# Editing a nanobody against an ABM domain-containing protein

The target, an ABM domain-containing protein: MLSSGFYITAELKIKDKDRILETREALQALCKLTLQQEPGCSLFQLHQCQQEPTRLLLWERFDSEQAYHAHFKQPHTQHYLSKDLTEVMQHFVSDIVL

The starting nanobody, numbered sequentially: QVQLQESGGGLVQAGGSLRLSCTTSGRTSSIFFLSWFRQAPGEEREFVGAIFTMTDKTYYADSVKGRFTISRDNAKNTFYLQMNSLKTEDTAVYYCAALTRGGIYDNSENYKYWGQGTQVTVSS

Here is the predicted structure of the unmutated complex.
Amino acid sequence: MLSSGFYITAELKIKDKDRILETREALQALCKLTLQQEPGCSLFQLHQCQQEPTRLLLWERFDSEQAYHAHFKQPHTQHYLSKDLTEVMQHFVSDIVL
Amino acid sequence: QVQLQESGGGLVQAGGSLRLSCTTSGRTSSIFFLSWFRQAPGEEREFVGAIFTMTDKTYYADSVKGRFTISRDNAKNTFYLQMNSLKTEDTAVYYCAALTRGGIYDNSENYKYWGQGTQVTVSS
Repeated sequence: MLSSGFYITAELKIKDKDRILETREALQALCKLTLQQEPGCSLFQLHQCQQEPTRLLLWERFDSEQAYHAHFKQPHTQHYLSKDLTEVMQHFVSDIVL
Repeated sequence: QVQLQESGGGLVQAGGSLRLSCTTSGRTSSIFFLSWFRQAPGEEREFVGAIFTMTDKTYYADSVKGRFTISRDNAKNTFYLQMNSLKTEDTAVYYCAALTRGGIYDNSENYKYWGQGTQVTVSS
């Protein structure tokens, strides 16, 4: 069961349709490293649109806004961003509704 | 993909106030931070302040805390720098900038999109 937290939903687009597999693998690695190495992150999950393969959703939970900012300082995050494989189409912060 | 345009610069006496505006257009839904930087002649570009677009939390350089305030009007795609108690050392070209990929908000190297700048001159 998901608990209250600092949730982010981000829509990503894969920039190059010929690199969909490479991009999925890079993002899967980012998700794994984020969950393993950032104790302030409890959800970091990649979803792919079943009808449009370049359209992705990243669903995240951090303990706080500060933990979210710290995520961007991590070497694994910077490494992924340097590959320039995706762009953020939109994003927003949320929390559970009880 | 993001365009920014500053306005509102000018000449003001020390102790006075001035409000800068920055209009944003293009893919604004991808913006993480909207920020102000400034550059005096012969100096490096200096962080002034930033607003985190998802929560509107604001961050300021120590040199301007308590004197400068950042705010947004999302309906107008505009954010502002309200500068109060101006000092002659605040004289600079002021730039607005947008960070679209996440990153460290007070490091100018992380910003891809910049306005052209607006001059603020504070006279004694």

All structures here are computed, and every verdict on binding rests on a prediction about the interface, not a measurement.

## CDR1 and the CDR2 contact with target Glu65

Round 1. What does arginine in place of the binder's Ser30 do?

Prediction: The edit is computed to be unfavorable. Ser30, in CDR1, rests against target Val88. The arginine variant cannot be placed reliably, so the cause is unclear, and the starting sequence remains the working design.

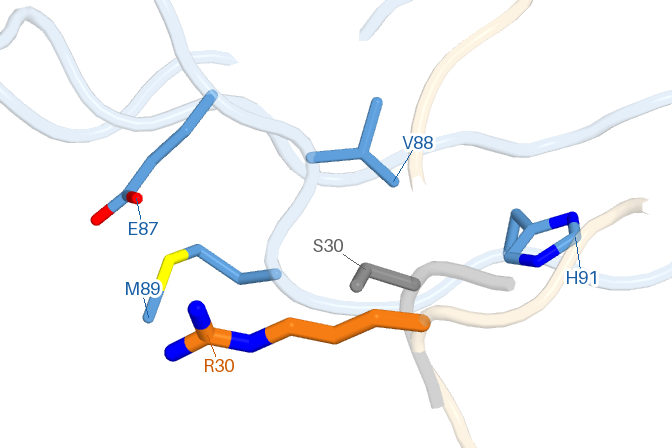
Arginine (orange) in place of Ser30 (gray), with target Glu87, Val88, Met89 and His91 in blue. These views use one predicted model apiece and draw its polar contacts as dashes; the text follows the consensus of the predictions, so the two can differ.

Round 2. What about serine in place of Lys57, in CDR2?

Prediction: Predicted affinity rises, and Ser57 joins the working design. Lysine lay against target Glu65, whereas serine hydrogen bonds to it, and binder Tyr59 gains a hydrogen bond to target Gln66. A short hydroxyl side chain may fit here better than a long, flexible one, even one of complementary charge.

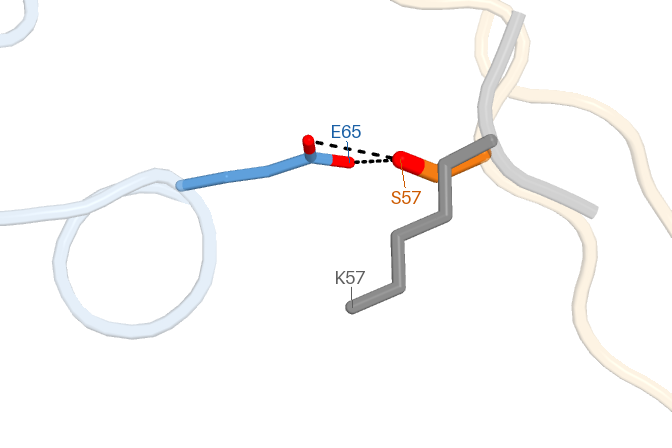
Serine in place of Lys57, with target Glu65.

Round 3. How does CDR1 respond to arginine in place of Ile31?

Prediction: Predicted affinity falls steeply. Ile31 hydrogen bonds through its backbone to target His91, on a strand. Arginine could make the same bond, so its long, charged side chain is the likelier problem, though the variant's position is uncertain.

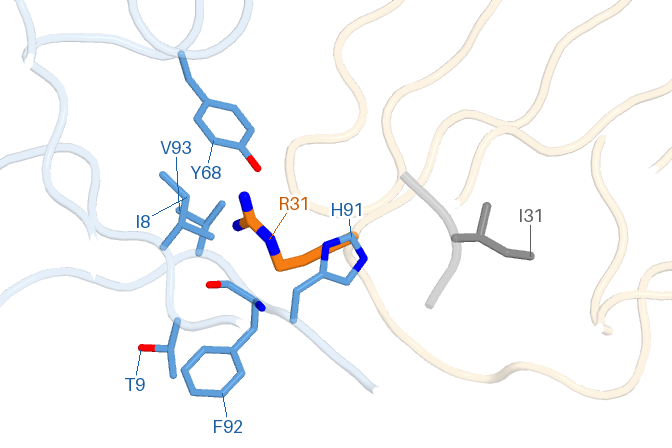
Arginine in place of Ile31, overlaid on the earlier pose, with target Ile8, Tyr68 and His91.

Round 4. What comes of pairing tyrosine in place of Ser30 with asparagine in place of Ser57?

Prediction: The pair is computed to be unfavorable. Like the serines before them, Tyr30 only grazes target Val88, Met89 and His91, and Asn57 hydrogen bonds to target Glu65. The losses appear elsewhere: binder Arg27 gives up its salt bridge to target Glu87, and binder Ser29 and Tyr59 lose hydrogen bonds to the target's Met89 backbone and Gln66, respectively. Neither edit can be blamed alone.

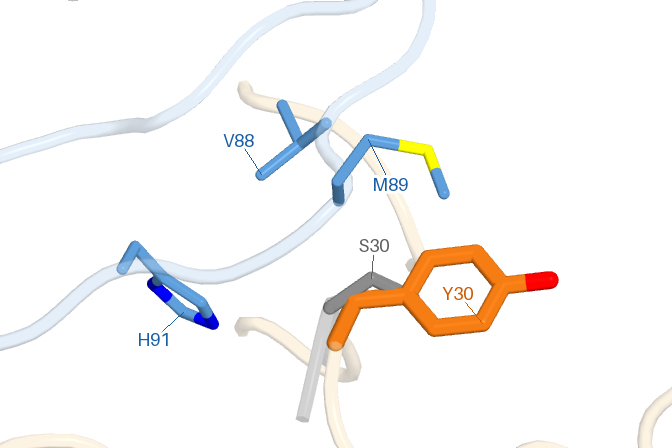
Tyrosine in place of Ser30, with target Val88, Met89 and His91.

## Facing the target's helices

Round 5. What happens in CDR3 with isoleucine in place of Gly102?

Prediction: It is computed to be strongly unfavorable. Gly102 lightly brushes target Phe72 and Leu81, and the variant yields no dependable complex. The loop may need glycine's small size or its backbone freedom.

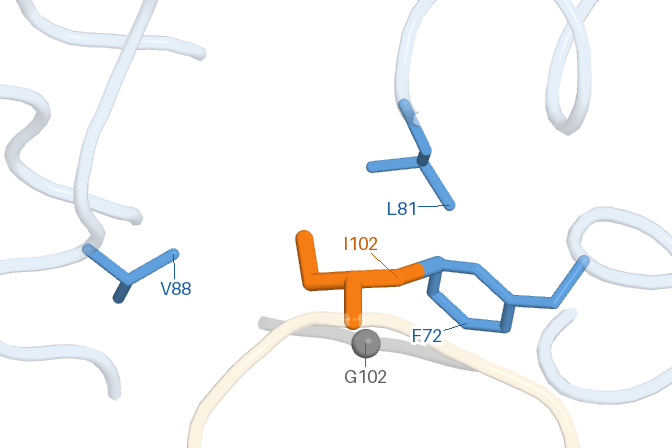
Isoleucine in place of Gly102, with target Phe72, Leu81 and Val88.

Round 6. And tryptophan in place of Phe52, in CDR2?

Prediction: Predicted affinity falls sharply. The phenyl ring nestles against target Glu65, Tyr68 and His69. Tryptophan's larger ring may not fit there, but its modelled contacts are too uncertain to tell.

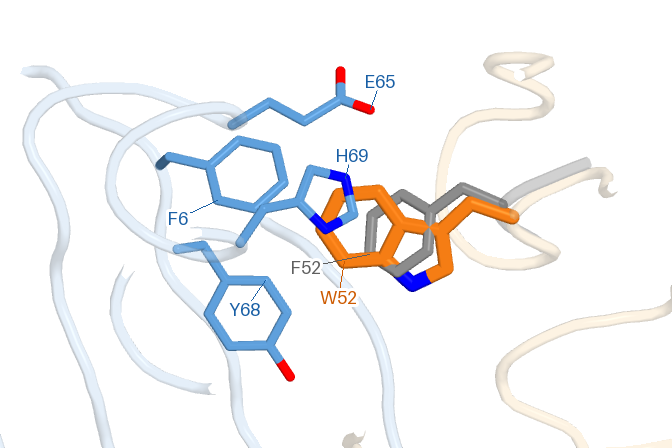
Tryptophan in place of Phe52, with target Phe6, Glu65, Tyr68 and His69.

Round 7. How does something smaller fare, leucine in place of Phe52?

Prediction: This too is computed to be highly unfavorable, with no trustworthy placement. Leucine is hydrophobic but lacks the flat face that phenylalanine offers the target helix, so hydrophobicity alone seems insufficient.

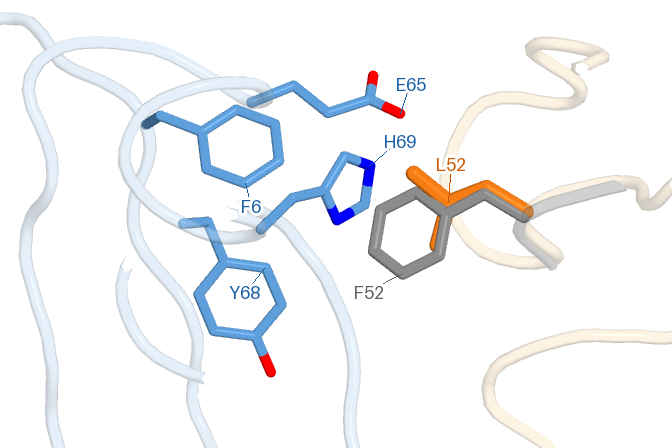
Leucine in place of Phe52, overlaid on the earlier pose, with target Glu65, Tyr68 and His69.

Round 8. What if the branch moves, with isoleucine in place of Phe52?

Prediction: Again predicted affinity falls far below that of the working design. No clear binding arrangement replaces the ring's contacts, which suggests that both size and shape matter.

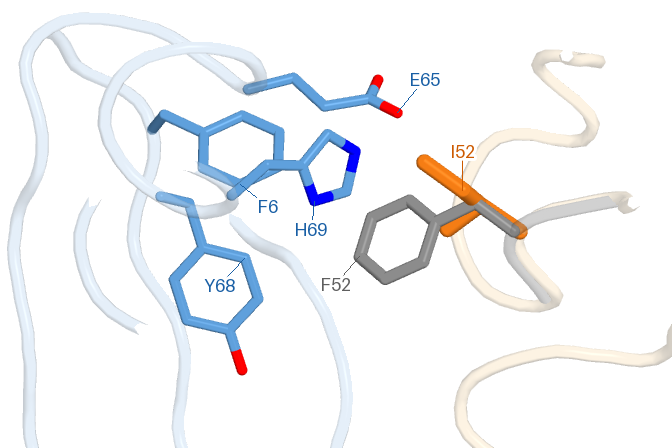
Isoleucine in place of Phe52, overlaid on the earlier pose, with target Glu65, Tyr68 and His69.

Round 9. What follows from glycine in place of Ser57 together with arginine in place of Gly103?

Prediction: The combination is computed to be very unfavorable. Glycine removes the hydroxyl that bonded to target Glu65, while arginine adds bulk where CDR3 skimmed target Phe72. Either could be responsible, and the modelled complex is unreliable.

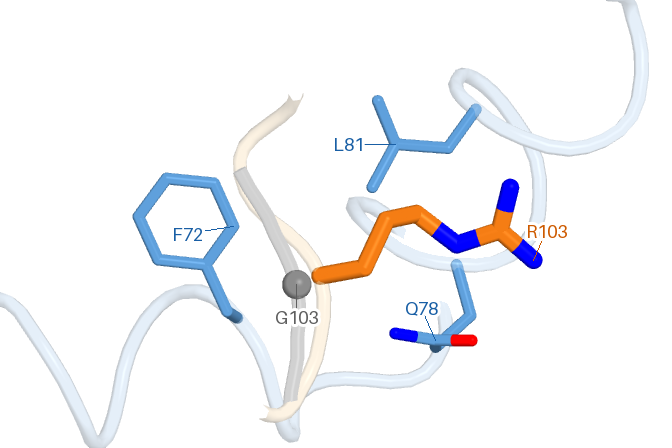
Arginine in place of Gly103, overlaid on the earlier pose, with target Phe72, Gln78 and Leu81.

## Where the target's strands meet its helices

Round 10. What do leucine in place of Met54 and arginine in place of Lys112 do together?

Prediction: Predicted affinity rises, and both edits are carried forward. In CDR2, Leu54 keeps methionine's contacts with target His91, Phe92 and Val93 but drops those with Ile8 and Tyr68. In CDR3, where lysine had no consistent partner, Arg112 forms a salt bridge with target Asp84, although it also nears the positive charge of target Lys15. The bridge may help, but neither edit is tested alone.

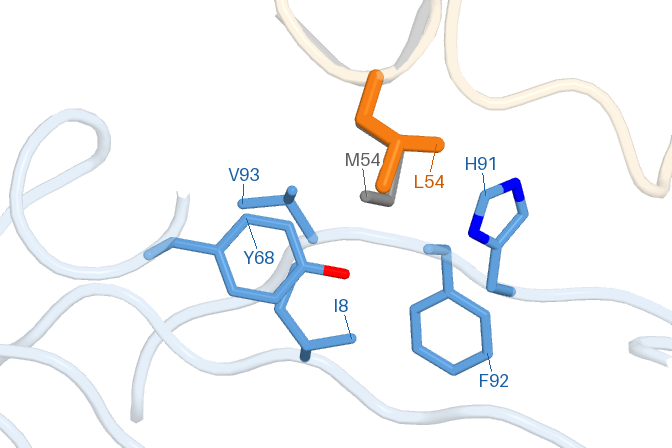
Leucine in place of Met54, with target Ile8, Tyr68, His91, Phe92 and Val93.

Round 11. What about a polar side chain, asparagine in place of Phe52?

Prediction: There is a large fall in predicted affinity. The variant has no convincing bound position, and a small amide probably cannot cover the helix surface that the ring did.

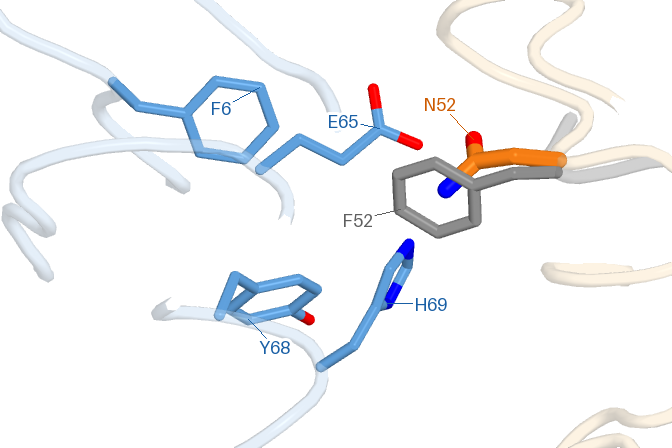
Asparagine in place of Phe52, overlaid on the earlier pose, with target Glu65, Tyr68 and His69.

Round 12. How does CDR2 take histidine in place of Thr55?

Prediction: The edit is computed to be strongly unfavorable. Threonine sits against target Phe6 and Glu65 and hydrogen bonds to the latter. Histidine's contacts cannot be established, but its ring may be too bulky.

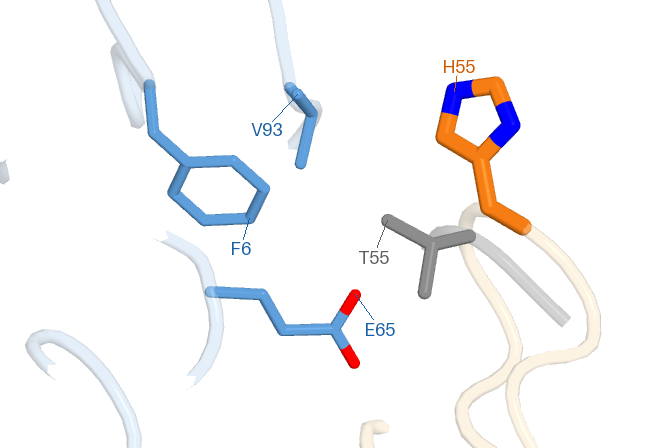
Histidine in place of Thr55, overlaid on the earlier pose, with target Phe6, Glu65 and Val93.

Round 13. And the more flexible methionine in place of Thr55?

Prediction: Predicted affinity again falls a long way, and the binder's placement is doubtful. Methionine is longer and has no hydroxyl for target Glu65, and both differences may count.

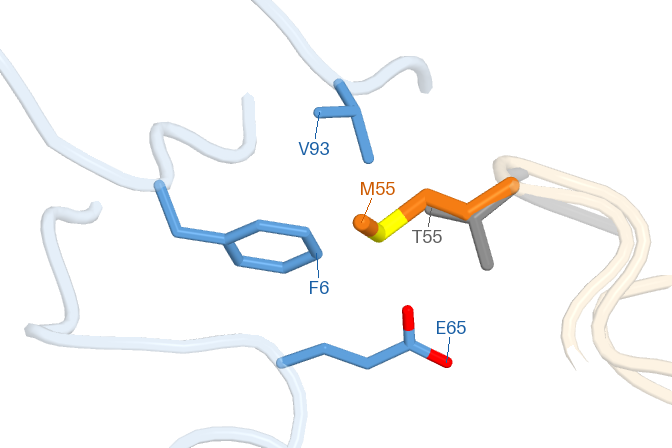
Methionine in place of Thr55, overlaid on the earlier pose, with target Phe6, Glu65 and Val93.

## Along the target's strands and the Asp84 loop

Round 14. What does asparagine in place of Arg101 do in CDR3?

Prediction: It is computed to be favorable, and Asn101 enters the working design. Arginine's salt bridge to target Asp84 gives way to hydrogen bonds with the backbone of target Thr86 and Val88, plus contact with Glu87. A short amide appears well matched to the strand's exposed backbone groups.

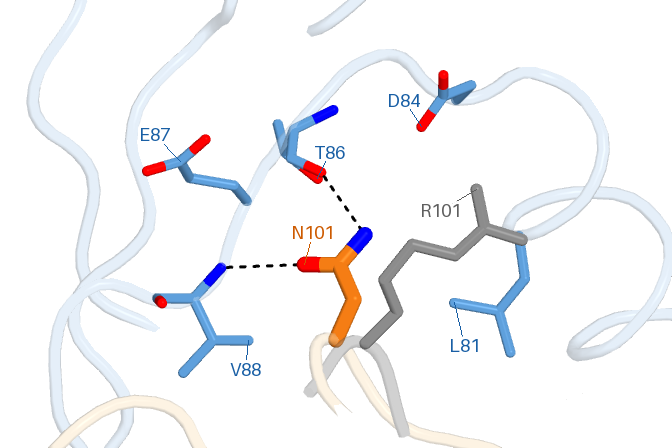
Asparagine in place of Arg101, with target Asp84, Thr86, Glu87 and Val88.

Round 15. Back in CDR1, what about leucine in place of Ser29?

Prediction: Predicted affinity is essentially unchanged, and Ser29 stays. A hydrogen bond to the backbone of target Met89 is exchanged for contact with target Gln90, apparently an even trade.

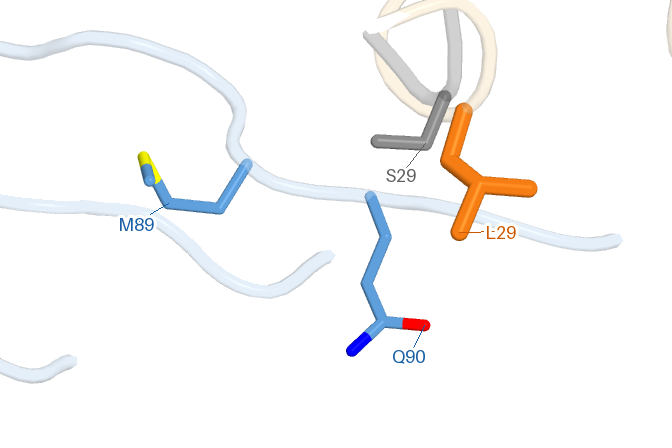
Leucine in place of Ser29, with target Met89 and Gln90.

Round 16. What happens with isoleucine in place of Thr55?

Prediction: Predicted affinity falls. Isoleucine, branched like threonine, still meets target Phe6 and Glu65 and also reaches Val93, but the hydrogen bond is gone. The added nonpolar contact seems not to repay that loss.

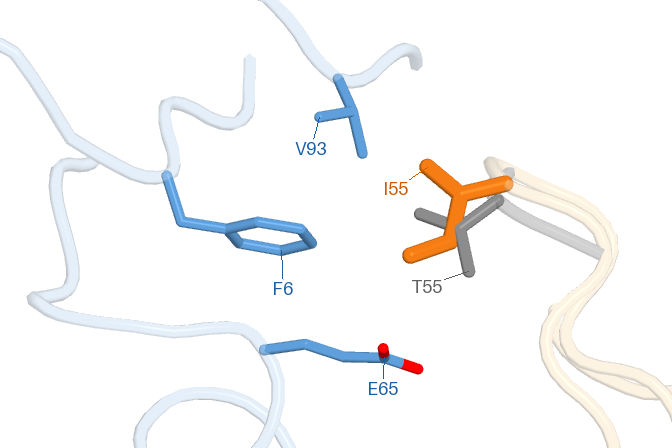
Isoleucine in place of Thr55, with target Phe6, Glu65 and Val93.

Round 17. What if the positive charge returns, with lysine in place of Asn101?

Prediction: Lysine is computed to be unfavorable. It forms a salt bridge with target Asp84, lies along target Leu81 and bonds to that residue's backbone, but gives up asparagine's bonds to the strand. As in round 14, the strand appears to be the better partner for this position.

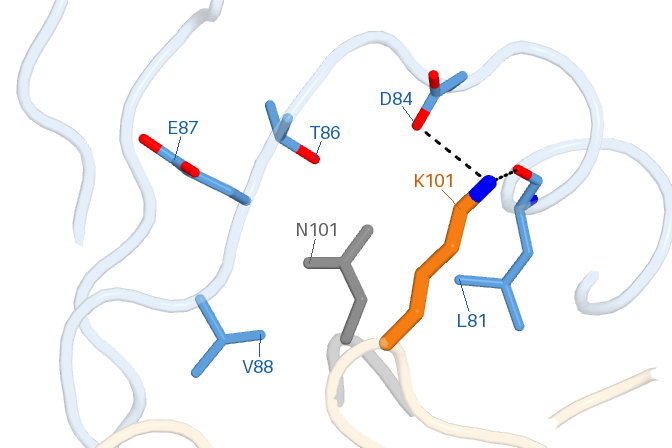
Lysine in place of Asn101, with target Leu81, Asp84, Thr86 and Val88.

## The helical face around target His69 and Phe72

Round 18. What does a single methyl group do, with alanine in place of Gly103?

Prediction: Predicted affinity falls sharply. Glycine only skims target Phe72 and Leu81, while alanine makes fuller contact with Phe72, and over in CDR2, binder Leu54 loses touch with target Phe92. The methyl may nudge the whole binder out of position.

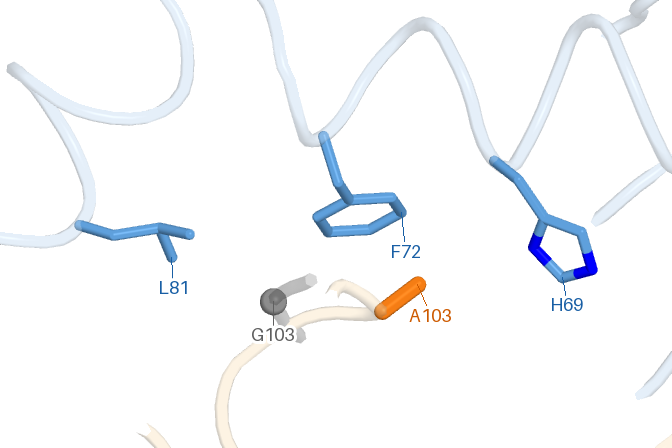
Alanine in place of Gly103, with target His69, Phe72 and Leu81.

Round 19. Now that the binder carries Asn101, how does asparagine in place of Phe52 fare?

Prediction: It is still computed to be highly unfavorable. This time asparagine is seen to hydrogen bond with target Glu65, but the ring's contacts with target Tyr68 and His69 are lost. A polar bond seems a poor substitute for that broad surface.

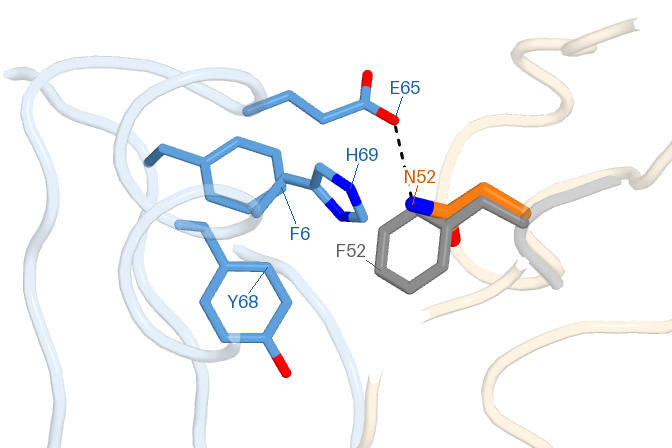
Asparagine in place of Phe52, with target Phe6, Glu65, Tyr68 and His69.

## The whole interface

The best design overall is that of round 14, with predicted affinity far above the start and a confidently modelled interface. It carries serine in place of Lys57, leucine in place of Met54, arginine in place of Lys112 and asparagine in place of Arg101.

Its sequence: QVQLQESGGGLVQAGGSLRLSCTTSGRTSSIFFLSWFRQAPGEEREFVGAIFTLTDSTYYADSVKGRFTISRDNAKNTFYLQMNSLKTEDTAVYYCAALTNGGIYDNSENYRYWGQGTQVTVSS

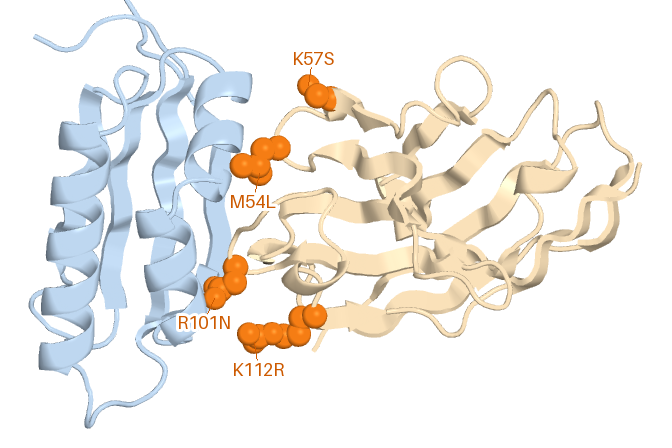
The final complex, with the target pale blue, the binder pale orange and side chains that differ from the start as orange spheres.

What does this target want from a binder? Along its strands, the predictions favor hydrogen bonds involving backbone: binder Asn101 with target Thr86 and Val88, and binder Ile31 with target His91. Binder Phe32 and Leu54 supply nonpolar contact there, while binder Arg27 and Arg112 pair with target Glu87 and Asp84, though Leu54 and Arg112 are supported only jointly. Binder position 29 accepts serine or leucine.

On the helical side, the predictions favor phenylalanine at binder position 52, against target Tyr68 and His69, with the hydroxyls of binder Thr55, Ser57 and Tyr59 gathered around target Glu65. They argue against replacing the binder's Phe52 or Thr55, putting long positive side chains at its positions 30, 31 or 101, and enlarging its Gly102 or Gly103, even though those glycines make so little contact.